The target is a putative ArsR-family transcriptional regulator from Catenulispora.

Target sequence: MDTQVEQYELTHPSEDAVELTAVLSALAEPVRLTIVHTVADYAAEGGIACLDVWEKSGLTATKSTMSHHYKVLREAGLVVMWWVGAKKHVRLRRELMDVRWPGLLDAVLADTKAPQSVHAHEKR

Starting binder: NLDSQLDIGQVLFTLIRFVRENRLEELLDYVRQIADQLKNPRKREAFYEALERFARLIAAGGSPAAFERAQDDFEIAFYDALEPVEEEEAQQ

Folding the sequences together gives this model.
Amino acid sequence: MDTQVEQYELTHPSEDAVELTAVLSALAEPVRLTIVHTVADYAAEGGIACLDVWEKSGLTATKSTMSHHYKVLREAGLVVMWWVGAKKHVRLRRELMDVRWPGLLDAVLADTKAPQSVHAHEKR
Amino acid sequence: NLDSQLDIGQVLFTLIRFVRENRLEELLDYVRQIADQLKNPRKREAFYEALERFARLIAAGGSPAAFERAQDDFEIAFYDALEPVEEEEAQQ
């Protein structure tokens, strides 16, 4: 009954409150763009743990910096985040983006500038 | 077991519970256990400041946006203080 037991639940803007300028501003940062690509590449239907995004992306940003970036993405309406136990999970808010701005997210994700040569070189 | 795994979700849930249930002694003990694991002493004061703001908001209430901002600020300060000192060399 007490909804405040889940008080650390993450909030997201209502669909009507999501603004294009906030979406574009959130995407105009290389770390956040990499996060979005990584979530698109690795999230199952149940999302992906944020710590796994950090690992899979190869990003060297600190966990505190990553927390900031997730906040920006969440507040812009680009991602949905929730707790699974003590771990935050994330997925793209794809349906909303595709309905409001058809083709926008597809264009962003079509930019395949992942550092494949660097990744293969470091991992091998 | 705090030493084996320090998950931000477990920390947040525990802090919220102790503050809302007015369990001050347990809260202070828990905060000290967290503080003993902080690896960056330069970030310790910022951690306490963020914790205090978060705890006050839990106790007094506030708008959802204010609560979420305080929670996010605490998470950032927690990770900053938990990371080893060498982390600053990697940030450049």

All structures and binding outcomes here were predicted by computer, and none came from an experiment.

The first design, F13Y+E68L+I76T, came out far behind the starting binder in the prediction. Originally, binder Phe13 lay against target Tyr8, and binder Ile76 against target His68. Binder Glu68 hydrogen-bonded to target Thr11 and formed a salt bridge with target Arg74. A leucine side chain can make neither bond, a plausible cost, but the mutant could not be placed reliably and no mutation was isolated. The starting binder remained the template.

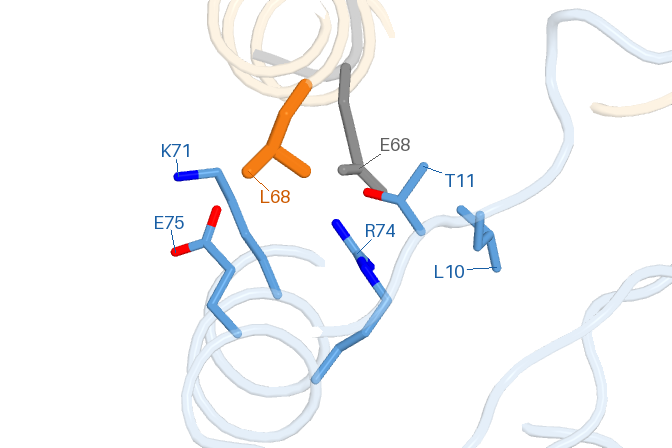
E68L overlaid on the earlier pose, with the old side chain gray, the new one orange, and target residues including Thr11 and Arg74 blue. Each close-up shows one of several predicted models, with close polar atoms joined by dashes; the discussion ignores those that don't recur across predictions.

Q71F+D72G+Q91R was predicted to weaken binding greatly, and gave no dependable bound structure. Binder Gln71 had only grazed target Gln7, Tyr8 and Leu10, and binder Gln91 had no lasting contact. Binder Asp72, however, had rested on target Lys71 and paired with target Arg74. Glycine removes that charge and tends to destabilize helices, so it may have contributed.

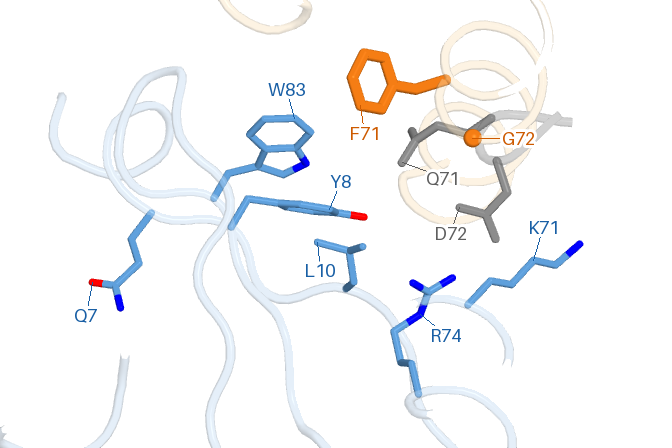
Q71F and D72G, with target residues including Tyr8, Lys71 and Arg74.

E21Q+Q71F underperformed the template in silico. Binder Glu21, in helix 1, had no regular partner on the target, which makes the bulky ring replacing the lightly touching Gln71 the likelier cause. With two mutations and no trustworthy placement, that remained a guess.

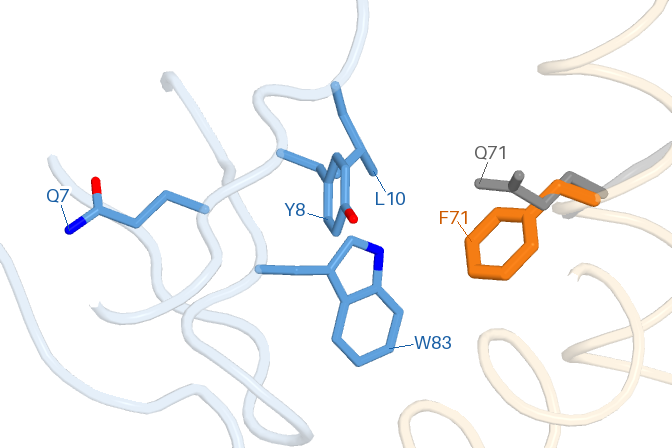
Q71F with target Gln7, Tyr8, Leu10 and Trp83.

L6T+P64R came out ahead in the prediction and became the template. Binder position 6 made no consistent contact before or after. Pro64 had made none either, but the binder's new Arg64 hydrogen-bonded to the backbone of target Glu9 and leaned on target Thr11. Elsewhere, the backbone of binder Ser4 bonded to target Lys63, and binder Asp7 packed against target Lys87. Arginine's long reach and hydrogen-bond donors probably helped, though L6T may have contributed.

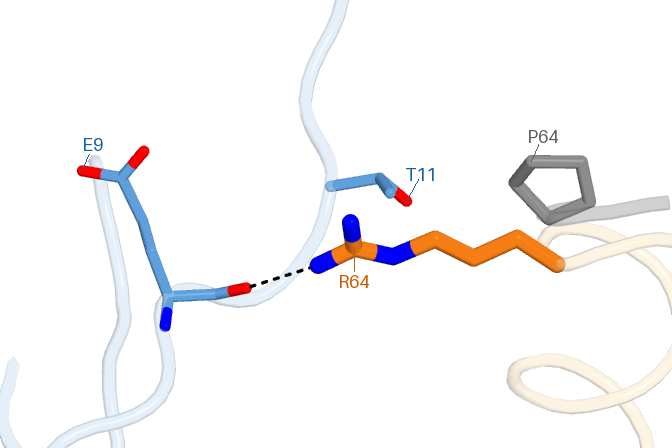
P64R with target Glu9 and Thr11.

D72T alone was predicted to be harmful. The binder's threonine still touched target Lys71, but the salt bridge to target Arg74 was gone. Removing the acid also relieved a close approach to the like-charged target Glu75, so the salt bridge was apparently worth more than that repulsion cost.

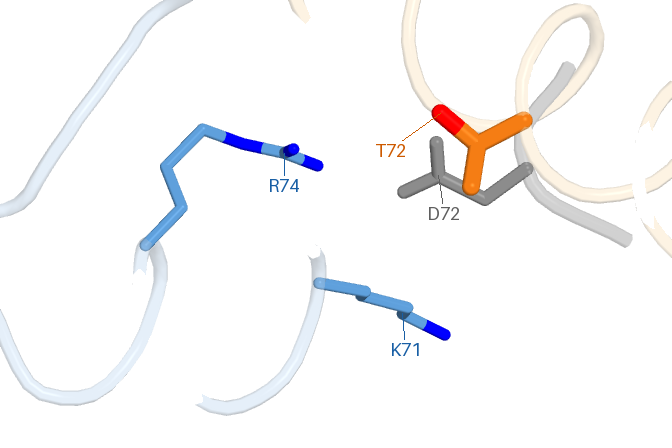
D72T with target Lys71 and Arg74.

Q71F by itself fell behind the template in the prediction. Where the binder's glutamine had only brushed target Trp83, phenylalanine packed against it. Meanwhile binder Phe13 lost its contact with that tryptophan, and binder Asp7 its packing against target Lys87. The new ring may have gained its contact at the expense of helix 1.

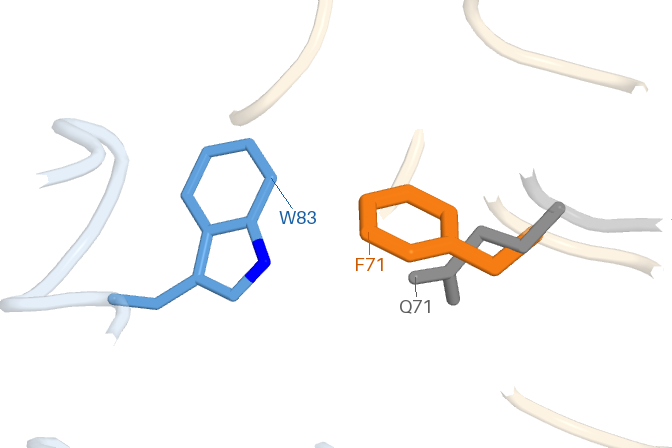
Q71F with target Trp83.

E68D was predicted to strengthen binding and was carried forward. Binder Asp68 kept the hydrogen bonds to the side chain and backbone of target Thr11, although it no longer packed against that residue. Binder Ile76 gained contact with target Ser67, while binder Asp7 lost its packing with target Lys87. A shorter acid has less flexibility to give up on binding, which may have made the same bonds cheaper.

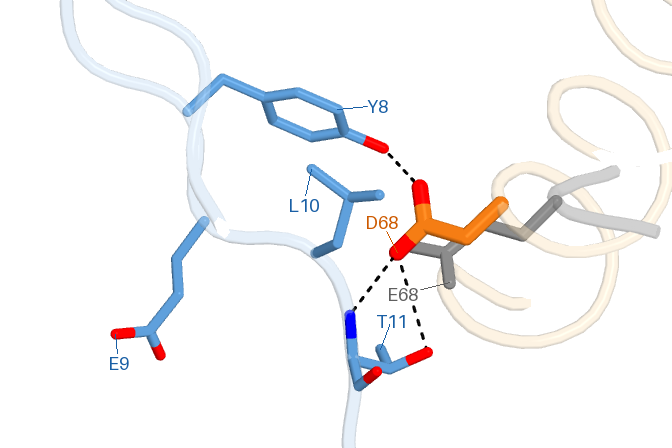
E68D with target Tyr8, Glu9, Leu10 and Thr11.

I8F+F13L+D80E outperformed the template in silico and replaced it. Binder Ile8 had scarcely reached target Trp83, whereas Phe8 packed against it. Binder Phe13 had covered target Trp83, Gly85 and Ala86, and the smaller Leu13 kept only Ala86. At binder position 80, a hydrogen bond to target Ser64 gave way to packing. Binder Gln71 also gained a hydrogen bond to target Trp83. Moving the aromatic ring along helix 1 may have accommodated the tryptophan better, but the three mutations were never separated.

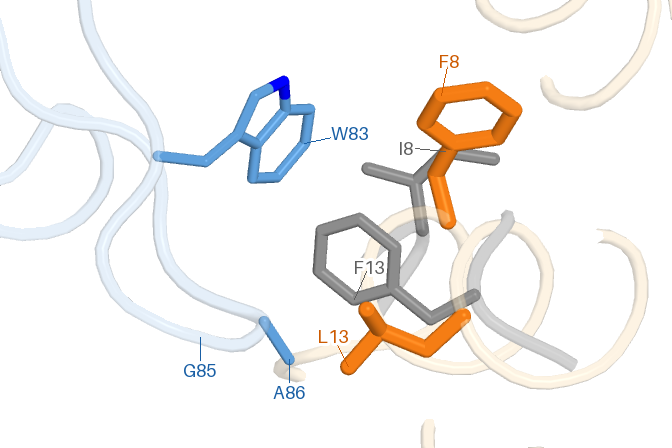
F13L and I8F with target Trp83, Gly85 and Ala86.

D68E+D72R was predicted to be very harmful, leaving no reliable binding mode. Binder Asp68 had been hydrogen-bonding to target Tyr8 and Thr11, and binder Asp72 pairing with target Arg74. Earlier templates had docked with Glu68, so suspicion fell mainly on Arg72, which would put a positive charge beside target Lys71 and Arg74.

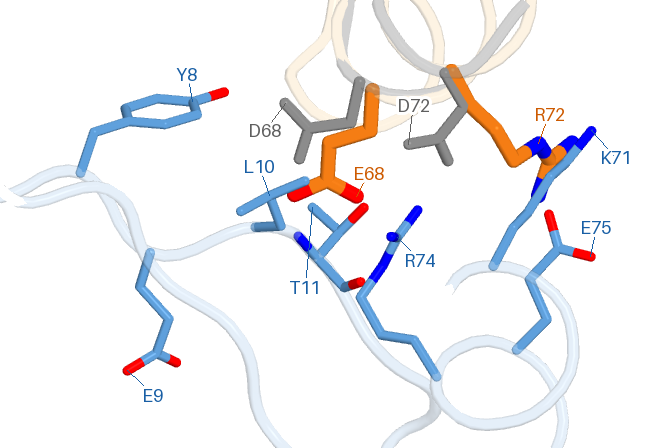
D68E and D72R overlaid on the earlier pose, with target residues including Tyr8, Thr11, Lys71 and Arg74.

With R64E+Q71K, predicted binding dropped sharply. Binder Arg64's hydrogen bond to the target Glu9 backbone disappeared, as did binder Gln71's to target Trp83. Both replacements merely skimmed target Tyr8, with Glu64 also grazing target Thr11. Glutamate cannot stand in for arginine as a donor, nor lysine for glutamine as an acceptor, so either loss could have mattered.

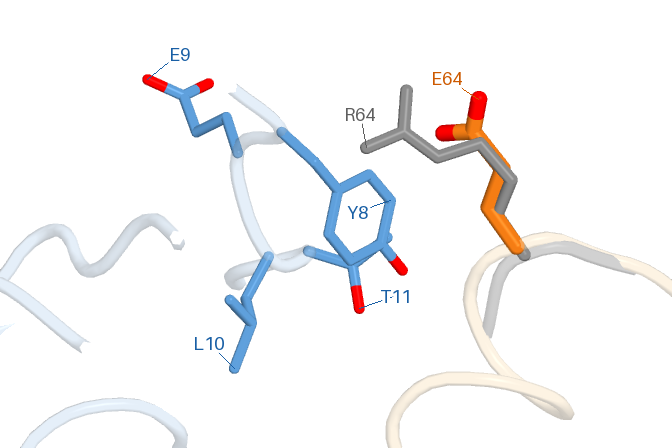
R64E with target Tyr8, Glu9, Leu10 and Thr11.

Q71R came out behind in the prediction. The binder's arginine lay against target Tyr8 and gave up the hydrogen bond to target Trp83. Glutamine can accept a bond from a tryptophan's ring NH and arginine cannot, which probably explains the setback.

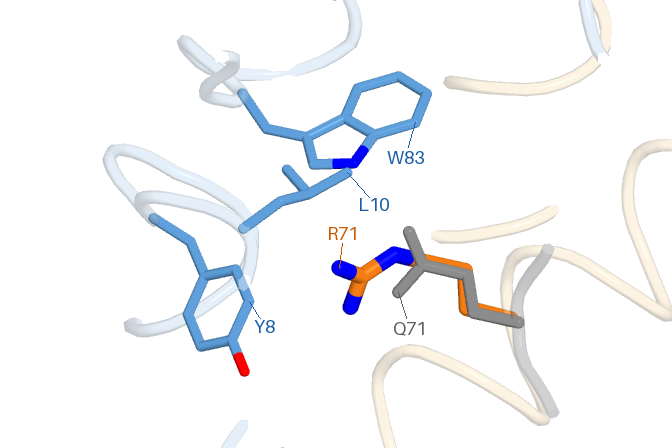
Q71R with target Tyr8, Leu10 and Trp83.

G9V+Y79W+E83F underperformed by a wide margin in silico, and its position on the target was uncertain. In the template, binder Gly9 just touched target Trp83 and Ala86, and binder Tyr79 rested on target Lys63 and Ser64. From a loop, binder Glu83 hydrogen-bonded to the backbones of those last two residues and to the serine's hydroxyl. Phenylalanine cannot supply those bonds, and extra bulk at the other two sites may have added to the damage.

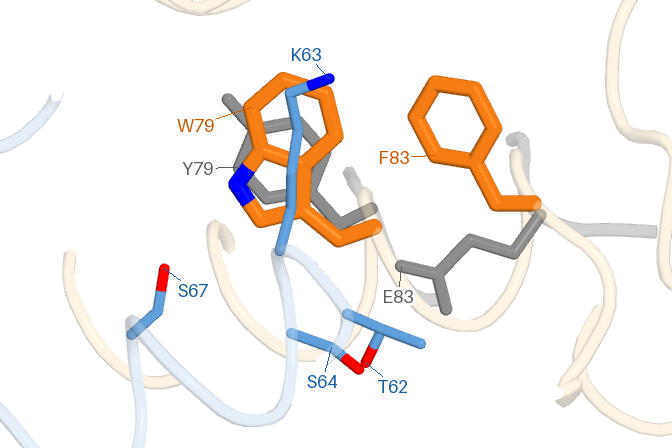
Y79W and E83F with target Thr62, Lys63, Ser64 and Ser67.

The prediction put G9W+F67W+D72W far behind the template. Binder Trp9 covered target Trp83, Gly85 and Ala86, while binder Trp72 spread over a patch including target Leu10, Lys71 and Arg74, without the former salt bridge. Binder Trp67 hardly reached target Tyr8, where Phe67 had packed. The binder shifted, its Leu12 and Gln71 losing target Trp83 and its Leu13 losing target Ala86. The large rings seem to have made their contacts by displacing a better fit.

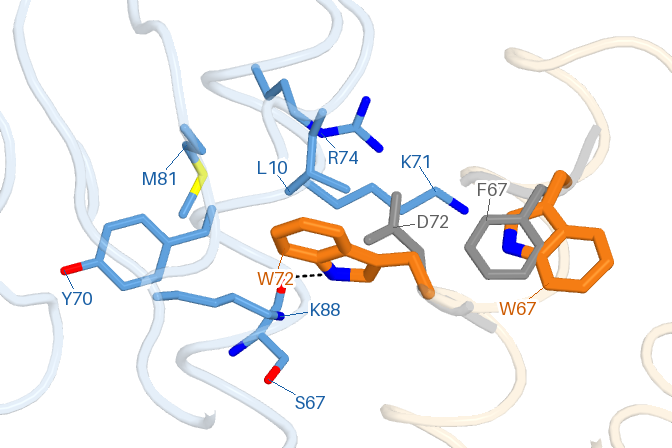
D72W and F67W, with target residues including Leu10, Lys71 and Arg74.

Q10E+I58T+R69E was predicted to be helpful and became the template. Binder Glu10 settled against target Ala86, which Gln10 had only brushed. Binder Glu69 lightly touched target Lys71, whereas Arg69 had no stable contact, and binder position 58 had none either way. These small changes do not clearly explain the gain, although a more negative binder may suit this lysine-rich surface.

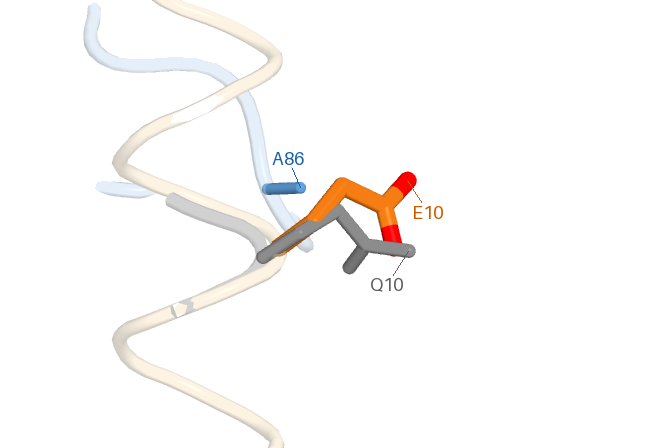
Q10E with target Ala86.

On this template, Q71R was predicted to weaken binding. The binder's arginine packed against both target Tyr8 and Trp83 but lacked glutamine's hydrogen bond to the latter. Once again, added packing apparently failed to make up for that bond.

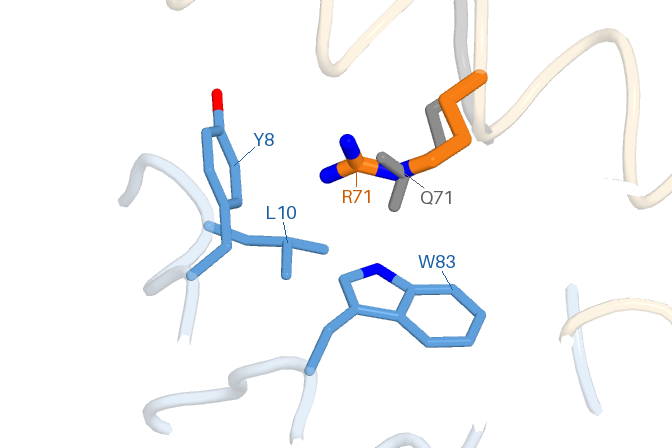
Q71R with target Tyr8, Leu10 and Trp83.

F78Y was predicted to be harmless, leaving binding about the same, and was not kept. Neither ring at binder position 78 made sustained contact with the target, so the added hydroxyl presumably had little to act on.

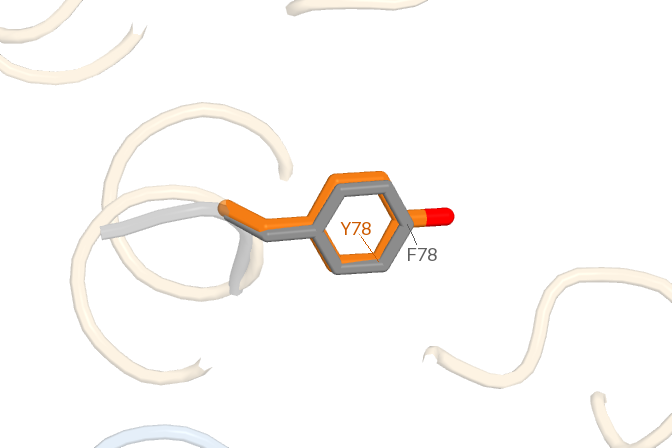
F78Y, with no target residue near enough to be drawn.

The best design overall was the one produced by Q10E+I58T+R69E, which also carried L6T+P64R, E68D and I8F+F13L+D80E. It came out far ahead of the starting binder in the prediction, with a confidently modelled interface.

Final binder: NLDSQTDFGEVLLTLIRFVRENRLEELLDYVRQIADQLKNPRKREAFYEALERFARLTAAGGSRAAFDEAQDDFEIAFYEALEPVEEEEAQQ

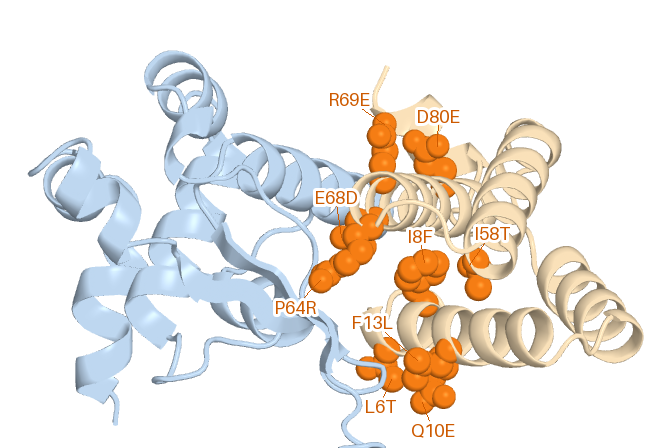
The final complex, with the target pale blue, the binder pale orange and side chains that differ from the start as orange spheres.

Overall, the predictions favored an acidic binder helix 4 against the target's basic surface, with binder Asp72, Asp73 and Glu75 pairing with target Arg74, Lys71 and Lys88, respectively. Of these, only Asp72 was mutated, and every design replacing it fell behind. Along target residues 8 to 11, they favored a short acid at binder position 68, accompanied by binder Arg64 bonding to the backbone and binder Phe67 against target Tyr8.

Around target Trp83, Gly85 and Ala86, the preferred binder offered hydrophobic Phe8, Leu12 and Leu13, plus the neutral amide of Gln71. Binder Tyr79 and Glu83 held the region of target Lys63 and Ser64 through packing and hydrogen bonds, though neither was tested alone. The predictions argued against aromatic or positive side chains at binder position 71, against losing the acid at 72, and generally against trading a hydrogen bond or salt bridge for bulk.